Minibinder variants against Rab-24

The binder covered an exposed strand edge on Rab-24 from Heteroconchia, together with an adjoining hydrophobic patch, the end of a nearby helix and the target's N-terminus. All structures and effects described here were computed, by predicting each complex and assessing its interface, and none was measured.

Target sequence: MSRIDAKVVLLGKNYVGKTCLVNRYIHQRFMPYQITIGAAFGSMKEMVDGKPLVLGIWDTAGHEAYESITRMYYRGAVACILCYDITDKSSFERARFWAGELTNTEPKCKIYLCGTKKDIVDDDQHKRQVELSMAQPLARDFGTELFETSSKTGENIDSLFKTIARDVVQQRTSDTKKHEERTSRDGFILDDKTRQRGCRLVACSLS

Starting minibinder, 79 residues: QIIRDEDIPADTRELVKDLARTMLSGLGRTPTNLYVLEFPPEDGWARYEVNLLIDGKPYRVNIEMALDERSAEAEFSPL

Here is the predicted structure of the unmutated complex.
């Protein structure tokens, strides 16, 4: 388990349950006590089409020094799980702000919107402060599915991470095809007319 | 029952150190002087503490690894 295939980062206001989400996914336990420590990390081997993919999942304590997104935390991330509490509208407005920052700094990072504490709303619908009509347009802007999860019951947590893992594999397959097509197209474009210019663009990387 | 770095099987010791380096690399930090302690396993999880230096200051990474090796978790804090 020493190699990470895909970097996943969590973002969200304090007390929305980011740490509980990761603990439930990794340990399959609900731990309601929140520990304010510098940073946490989890790794999980997922299977996609019979092939292993190791997700590395980073979570910070939500220190106020990170009111703006820092490049070091998100550098190389392929996915960001942007968490808000379904019962706390201000957490959703904070998540919207962070989505804007991430889009500007890491445009290749896919954003997965995650509404936490679904169990509370399932028990008492009057506690919902973030309606689907508020969240779904934002998820549509990211091109990803909106997830509503419960760390207490485990609802939709495995689905969220399996979707991320599948999307990572699909993106890498698409990138490989584009590289192969560009390499073939570069060879084809280097026909008699264009070869004399020495025009060549080799700009394909897999991560 | 605490097992010291030098008494931990080399493959396991290096795996644990690599996990600590991976976690810290994702935070933009580069550790030195890594030293591993192994604790008795708990509830199907192997447990380690990695003591290390960052810019000469002491820190630790607490690590839990599933005995089936499918998952791991780490927590970084000042020593």
């Amino acid at each position: 388990m020493s190699r990470i295939d895909a970097k996943v980062v969590l973002l969200g206001k304090n007390y929305v349950g980011k740490t509980c989400l990761v603990n439930r996914y990794i340990h399959q336990r609900f731990m309601p006590y929140q520990i304010t420590i510098g940073a946490a990390f989890g790794s999980m081997k997922e299977m996609v089409d019979g092939k292993p993919l190791v997700l590395g999942i980073w979570d910070t304590a939500g220190h106020e020094a990170y009111e703006s997104i820092t490049r070091m935390y998100y550098r190389g991330a392929v996915a960001c799980i942007l968490c808000y509490d379904i019962t706390d509208k201000s957490s959703f407005e904070r998540a919207r702000f962070w989505a804007g920052e991430l889009t500007n700094t890491e445009p290749k990072c896919k954003i997965y919107l995650c509404g936490t504490k679904k169990d509370i709303v399932d028990d008492d619908q009057h506690k919902r402060q973030v309606e689907l009509s508020m969240a779904q347009p934002l998820a549509r802007d990211f091109g990803t599915e909106l997830f509503e999860t419960s760390s207490k019951t485990g609802e939709n947590i495995d689905s969220l991470f399996k979707t991320i893992a599948r999307d990572v594999v699909q993106q890498r397959t698409s990138d490989t095809k584009k590289h192969e097509e560009r390499t073939s197209r570069d060879g084809f474009i280097l026909d008699d007319k264009t070869r004399q210019r020495g025009c060549r663009l080799v700009a394909c990387s897999l991560s | 029952q605490i097992i010291r770095d030098e008494d931990i099987p080399a493959d396991t010791r290096e795996l644990v150190k690599d996990l600590a380096r991976t976690m810290l690399s994702g935070l933009g930090r580069t550790p030195t002087n890594l030293y591993v302690l192994e604790f008795p396993p708990e509830d199907g999880w192997a447990r380690y503490e990695v003591n290390l230096l960052i810019d000469g200051k002491p820190y630790r990474v607490n690590i839990e690894m599933a005995l089936d090796e499918r998952s791991a978790e780490a927590e970084f804090s000042p020593l």

In the starting model, the binder's fourth strand and the loop before it paired with the target backbone at A39, F41, S43 and K45. The binder's first helix laid L19, M23 and L27 over the patch around target F41 and W58, while binder W45, E64 and E73 gathered at target H27. Each candidate carried one replacement in the binder and was compared with the working design, meaning the best design up to that point.

With M23Y in place, the binder was predicted to fall far short of the starting design. The methionine, on the first helix, had rested against target A39, A40 and F41, with its backbone hydrogen-bonded to target W58. The tyrosine variant could not be placed reliably on the target, so it offered no contacts to interpret. One possibility is that its hydroxyl was poorly suited to this nonpolar patch.

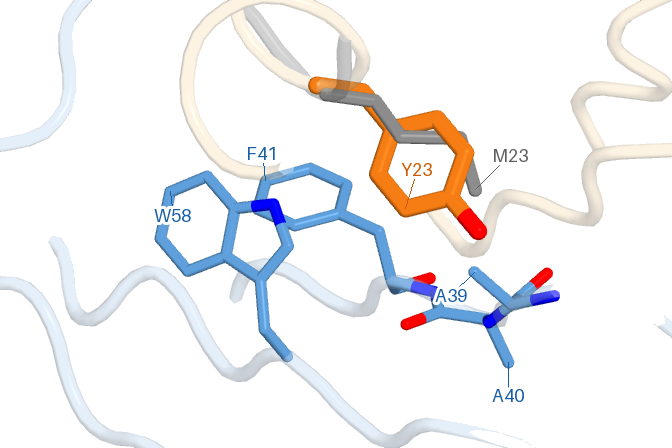
M23Y overlaid on the earlier design's pose near target A39, A40, F41 and W58, with the old side chain gray, the new one orange and target residues blue. Dashes in these pictures mark polar contacts in a single prediction; the description keeps to bonds found in a majority of the models.

Following E73S, the complex showed greatly improved predicted binding, and this candidate became the working design. The glutamate on the fourth strand had formed a hydrogen bond to target H27. Serine kept a hydrogen bond and also sat against the histidine. A short, neutral side chain may have satisfied the ring at close range without the cost of confining a long, charged one.

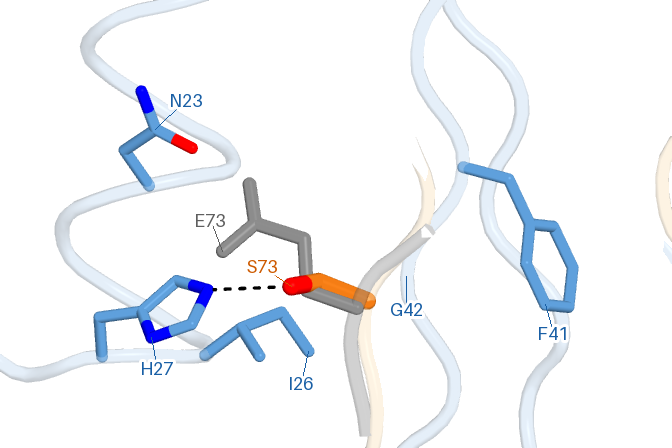
E73S beside target N23, I26, H27, F41 and G42.

Under T22E, the modelled interface became weaker, so threonine stayed. In the first helix it had touched target I4. Glutamate retained that contact, reached target R3 and made a hydrogen bond to the I4 backbone. These added contacts did not explain the decline, although stripping water from a carboxylate could have cost more than they returned.

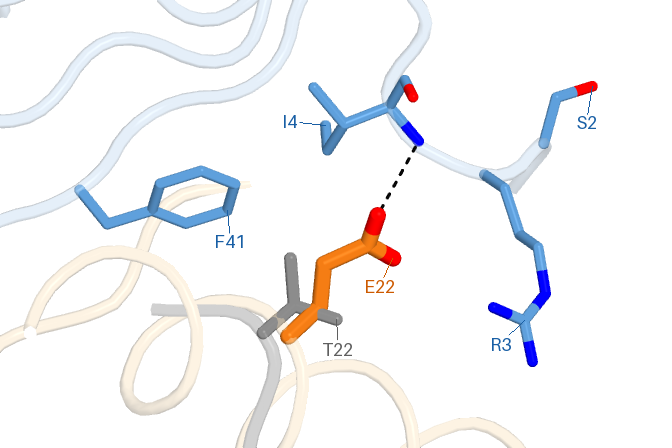
T22E with target S2, R3, I4 and F41.

The predicted interaction between the target and the M23I variant was essentially unaffected, and methionine was retained. Isoleucine still met target F41 and kept the backbone hydrogen bond to target W58, but the shorter, branched side chain no longer reached target A39 or A40. Elsewhere, contacts from binder W45, E64 and R70 to target I26, H27 and K45, respectively, were lost with little apparent cost. Nonpolar cover for F41 may have been the main job of this side chain.

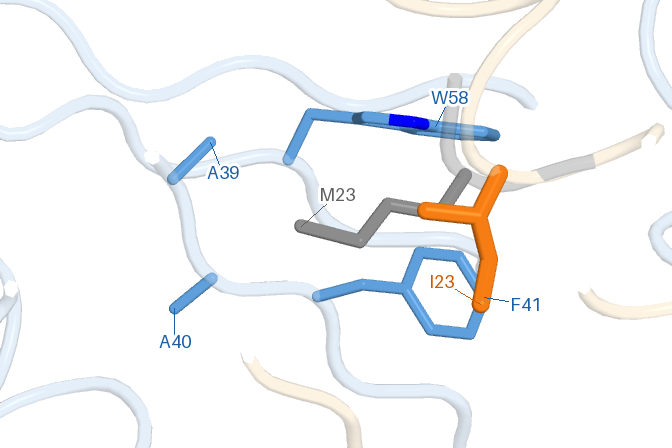
M23I next to target A39, A40, F41 and W58.

With A72S in place, the binder roughly matched the working design in the prediction, and the replacement was not carried forward. Alanine on the fourth strand had paired with target S43 through the backbone. Serine preserved the pairing and added hydrogen bonding to the same residue. The new bonds may simply have replaced ones that these groups would otherwise make with water.

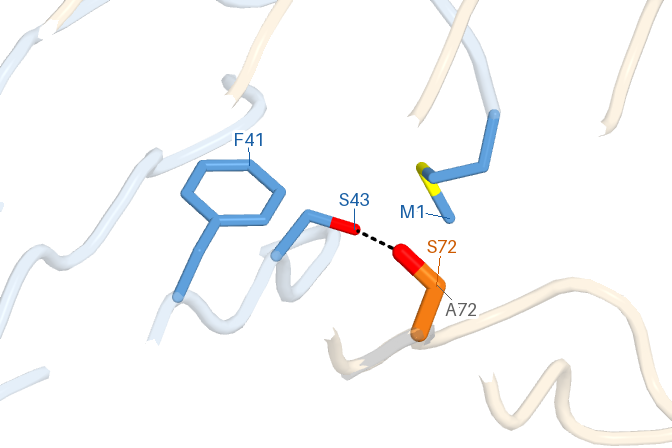
A72S with target M1, F41 and S43.

Following F76L, the complex showed improved computed binding, and leucine joined S73 in the working design. Phenylalanine, near the end of the fourth strand, had lain against target A39 and Y66. Leucine kept both the backbone pairing and the packing with A39 but gave up Y66. The contacts alone did not account for the gain, though a smaller hydrophobic group may have fitted this end of the paired strands more easily.

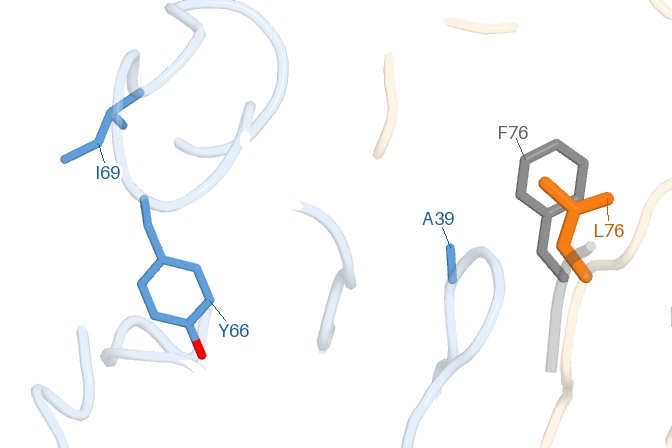
F76L near target A39, Y66 and I69.

Under W45H, the interface was predicted to weaken, and tryptophan was kept. From the binder's second strand, its broad ring system had covered target I26 and H27. Histidine lost I26 and only grazed H27, which suggested that the smaller, more polar ring could not span this end of the target helix.

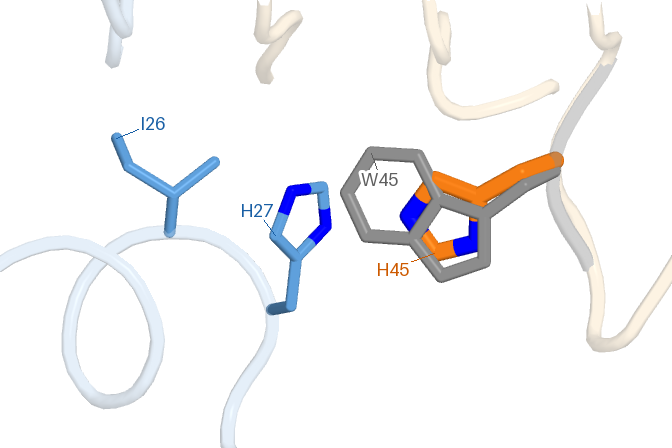
W45H alongside target I26 and H27.

The modelled interaction between the target and the A74Y variant suffered badly, and the candidate was set aside. Like alanine, tyrosine on the fourth strand both paired with the backbone of target F41 and packed against that residue. However, binder L19 lost its contact with F41, and binder T22 lost a hydrogen bond to the backbone of target S2. The large ring probably crowded the space where the binder's helix approached the target.

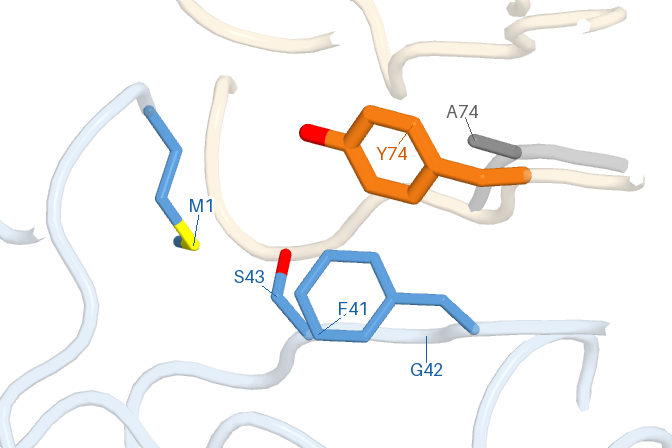
A74Y with target M1, F41, G42 and S43.

With A74E in place, the binder was predicted to perform far below the working design, so alanine again stayed. No dependable arrangement of the complex emerged, leaving the new contacts unknown. Given alanine's position against target F41, glutamate would plausibly have brought both extra bulk and an unpaired charge into a close, nonpolar site.

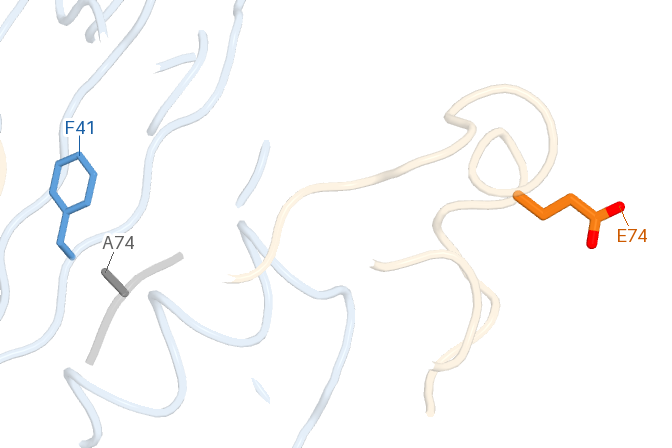
A74E superimposed on the earlier design's pose beside target F41.

Following M23F, predicted binding was about unchanged, and the working design kept methionine. Phenylalanine reproduced the contacts with target A39, A40 and F41 and the backbone hydrogen bond to target W58. It also leaned against W58, while binder L76 lost its packing with A39. Since an aromatic ring was tolerated here, the earlier tyrosine result more likely reflected the hydroxyl than the ring.

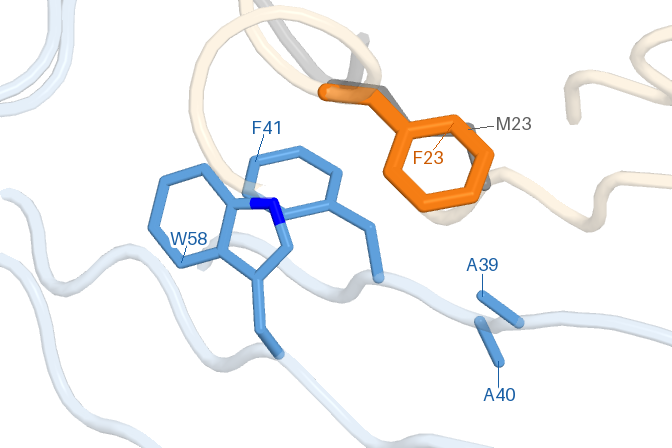
M23F among target A39, A40, F41 and W58.

Under L19Y, the computed interface became stronger, and the working design now carried L19Y+E73S+F76L. Leucine on the first helix had contacted only target F41. Tyrosine lay against target M1, F41 and S43 and hydrogen-bonded to both the backbone and the side chain of S43. Binder T22 also came into contact with F41. Tyrosine seemed to suit this border of the patch, with its ring on nonpolar surface and its hydroxyl reaching polar partners.

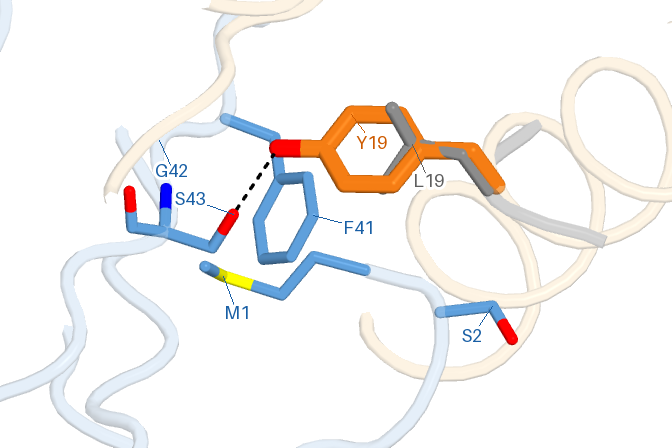
L19Y with target M1, S2, F41, G42 and S43.

The interaction between the target and the A74M variant suffered in the prediction, and the replacement was dropped. Methionine preserved alanine's backbone pairing and packing with target F41, but the helix contacts rearranged. Binder Y19 and T22 both left F41, and Y19 lost its bond to the backbone of target S43. New contacts from binder M23 to target I4 and W58, and from binder L27 to F41, evidently did not compensate. All three larger residues tried here fared worse than alanine, pointing to a shortage of room.

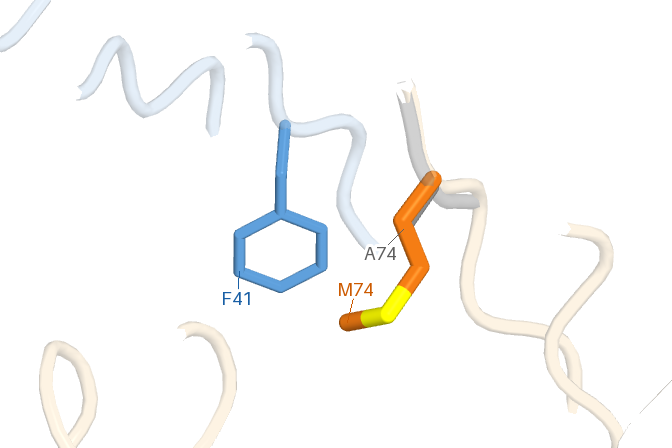
A74M next to target F41.

With Y19A in place, the binder was expected to underperform the working design, which kept its tyrosine. Alanine touched only target M1, giving up F41 and the hydrogen bonds to S43, and binder T22 lost its contacts with target S2 and F41. Binder L27 gained packing with target A39, and binder A72 a further bond to S43, but a methyl group appeared too short to bridge the surface that tyrosine had covered.

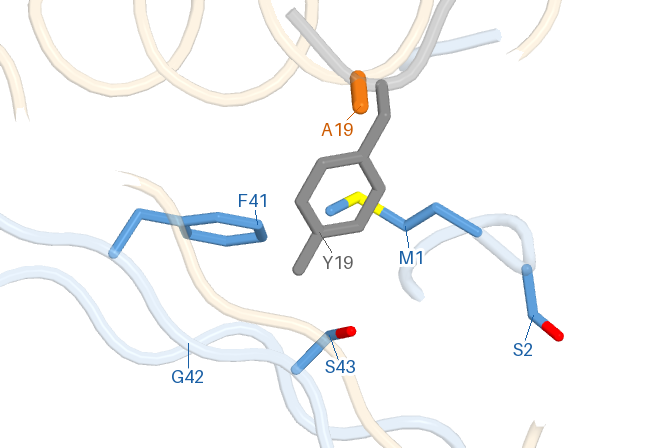
Y19A near target M1, S2, F41, G42 and S43.

Following S71V, the complex showed impaired predicted binding, and serine remained. At the start of the fourth strand, serine had rested against target M44. Valine touched both M44 and target I26. Meanwhile binder L27 gained a contact with target A39, and binder T22 lost one with target F41. These changes gave no clear explanation, although the branched side chain may have nudged the binder out of its earlier seating.

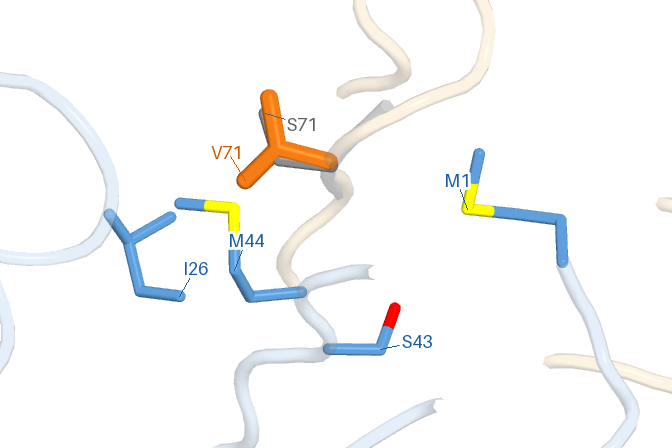
S71V with target M1, I26, S43 and M44.

Under Y19M, the modelled interface became weaker, and the replacement was not adopted. Methionine still reached target F41 but lost tyrosine's contacts with target M1 and S43, including the hydrogen bonds. As with alanine here, binder T22 let go of target S2 and F41, while binder L27 picked up target A39. Hydrophobic contact alone apparently could not stand in for the ring and hydroxyl together.

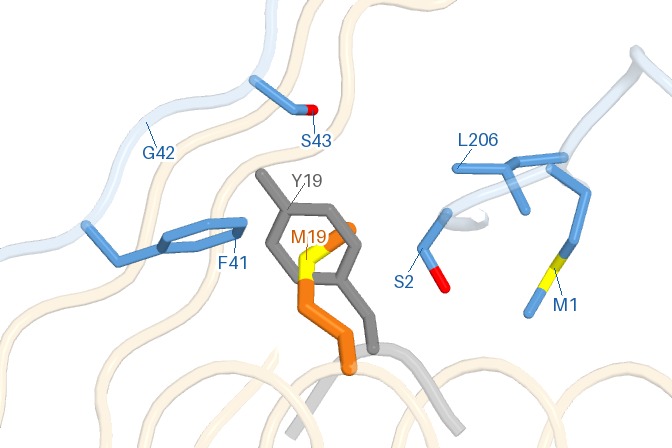
Y19M beside target M1, S2, F41, G42, S43 and L206.

The best design overall was L19Y+E73S+F76L. It was predicted to bind far better than the starting design, and its interface was modelled with confidence.

Final sequence: QIIRDEDIPADTRELVKDYARTMLSGLGRTPTNLYVLEFPPEDGWARYEVNLLIDGKPYRVNIEMALDERSASAELSPL

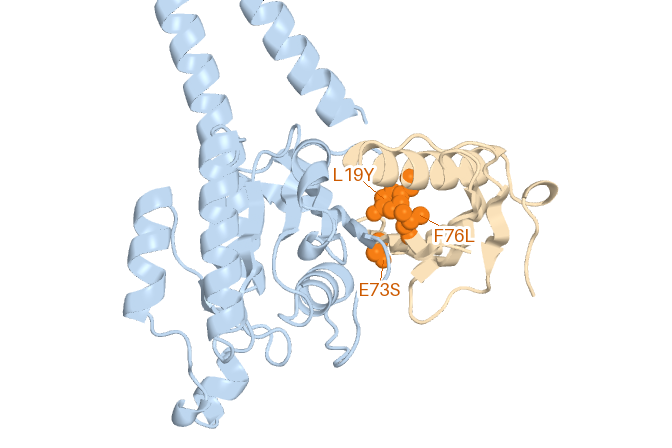
The whole final complex, with the target pale blue, the binder pale orange and the side chains of L19Y+E73S+F76L as orange spheres.

Taken together, the predictions favored a binder that paired its backbone, through positions 70, 72, 74 and 76, with the target strand from A39 to K45, and laid a helix over target F41 and W58. On that helix, they preferred tyrosine at 19, able to cover F41 and hydrogen-bond to target S43, and a nonpolar residue at 23, where methionine, isoleucine and phenylalanine were about equal. Along the binder's strand they favored modest side chains: serine at 73 against target H27, alanine at 74 against F41, and leucine over phenylalanine at 76. At binder position 45, tryptophan's large ring was preferred for covering target I26 and H27.

The predictions weighed most heavily against tyrosine at binder position 23 and tyrosine or glutamate at 74. They also disfavored methionine at 74, glutamate at 22, histidine at 45, valine at 71, and giving up the tyrosine at 19. Extra contacts were not enough to improve predicted binding at 22, 71 or 72, so a side chain's fit to the available space and polarity appeared to matter more than how much of the target it touched.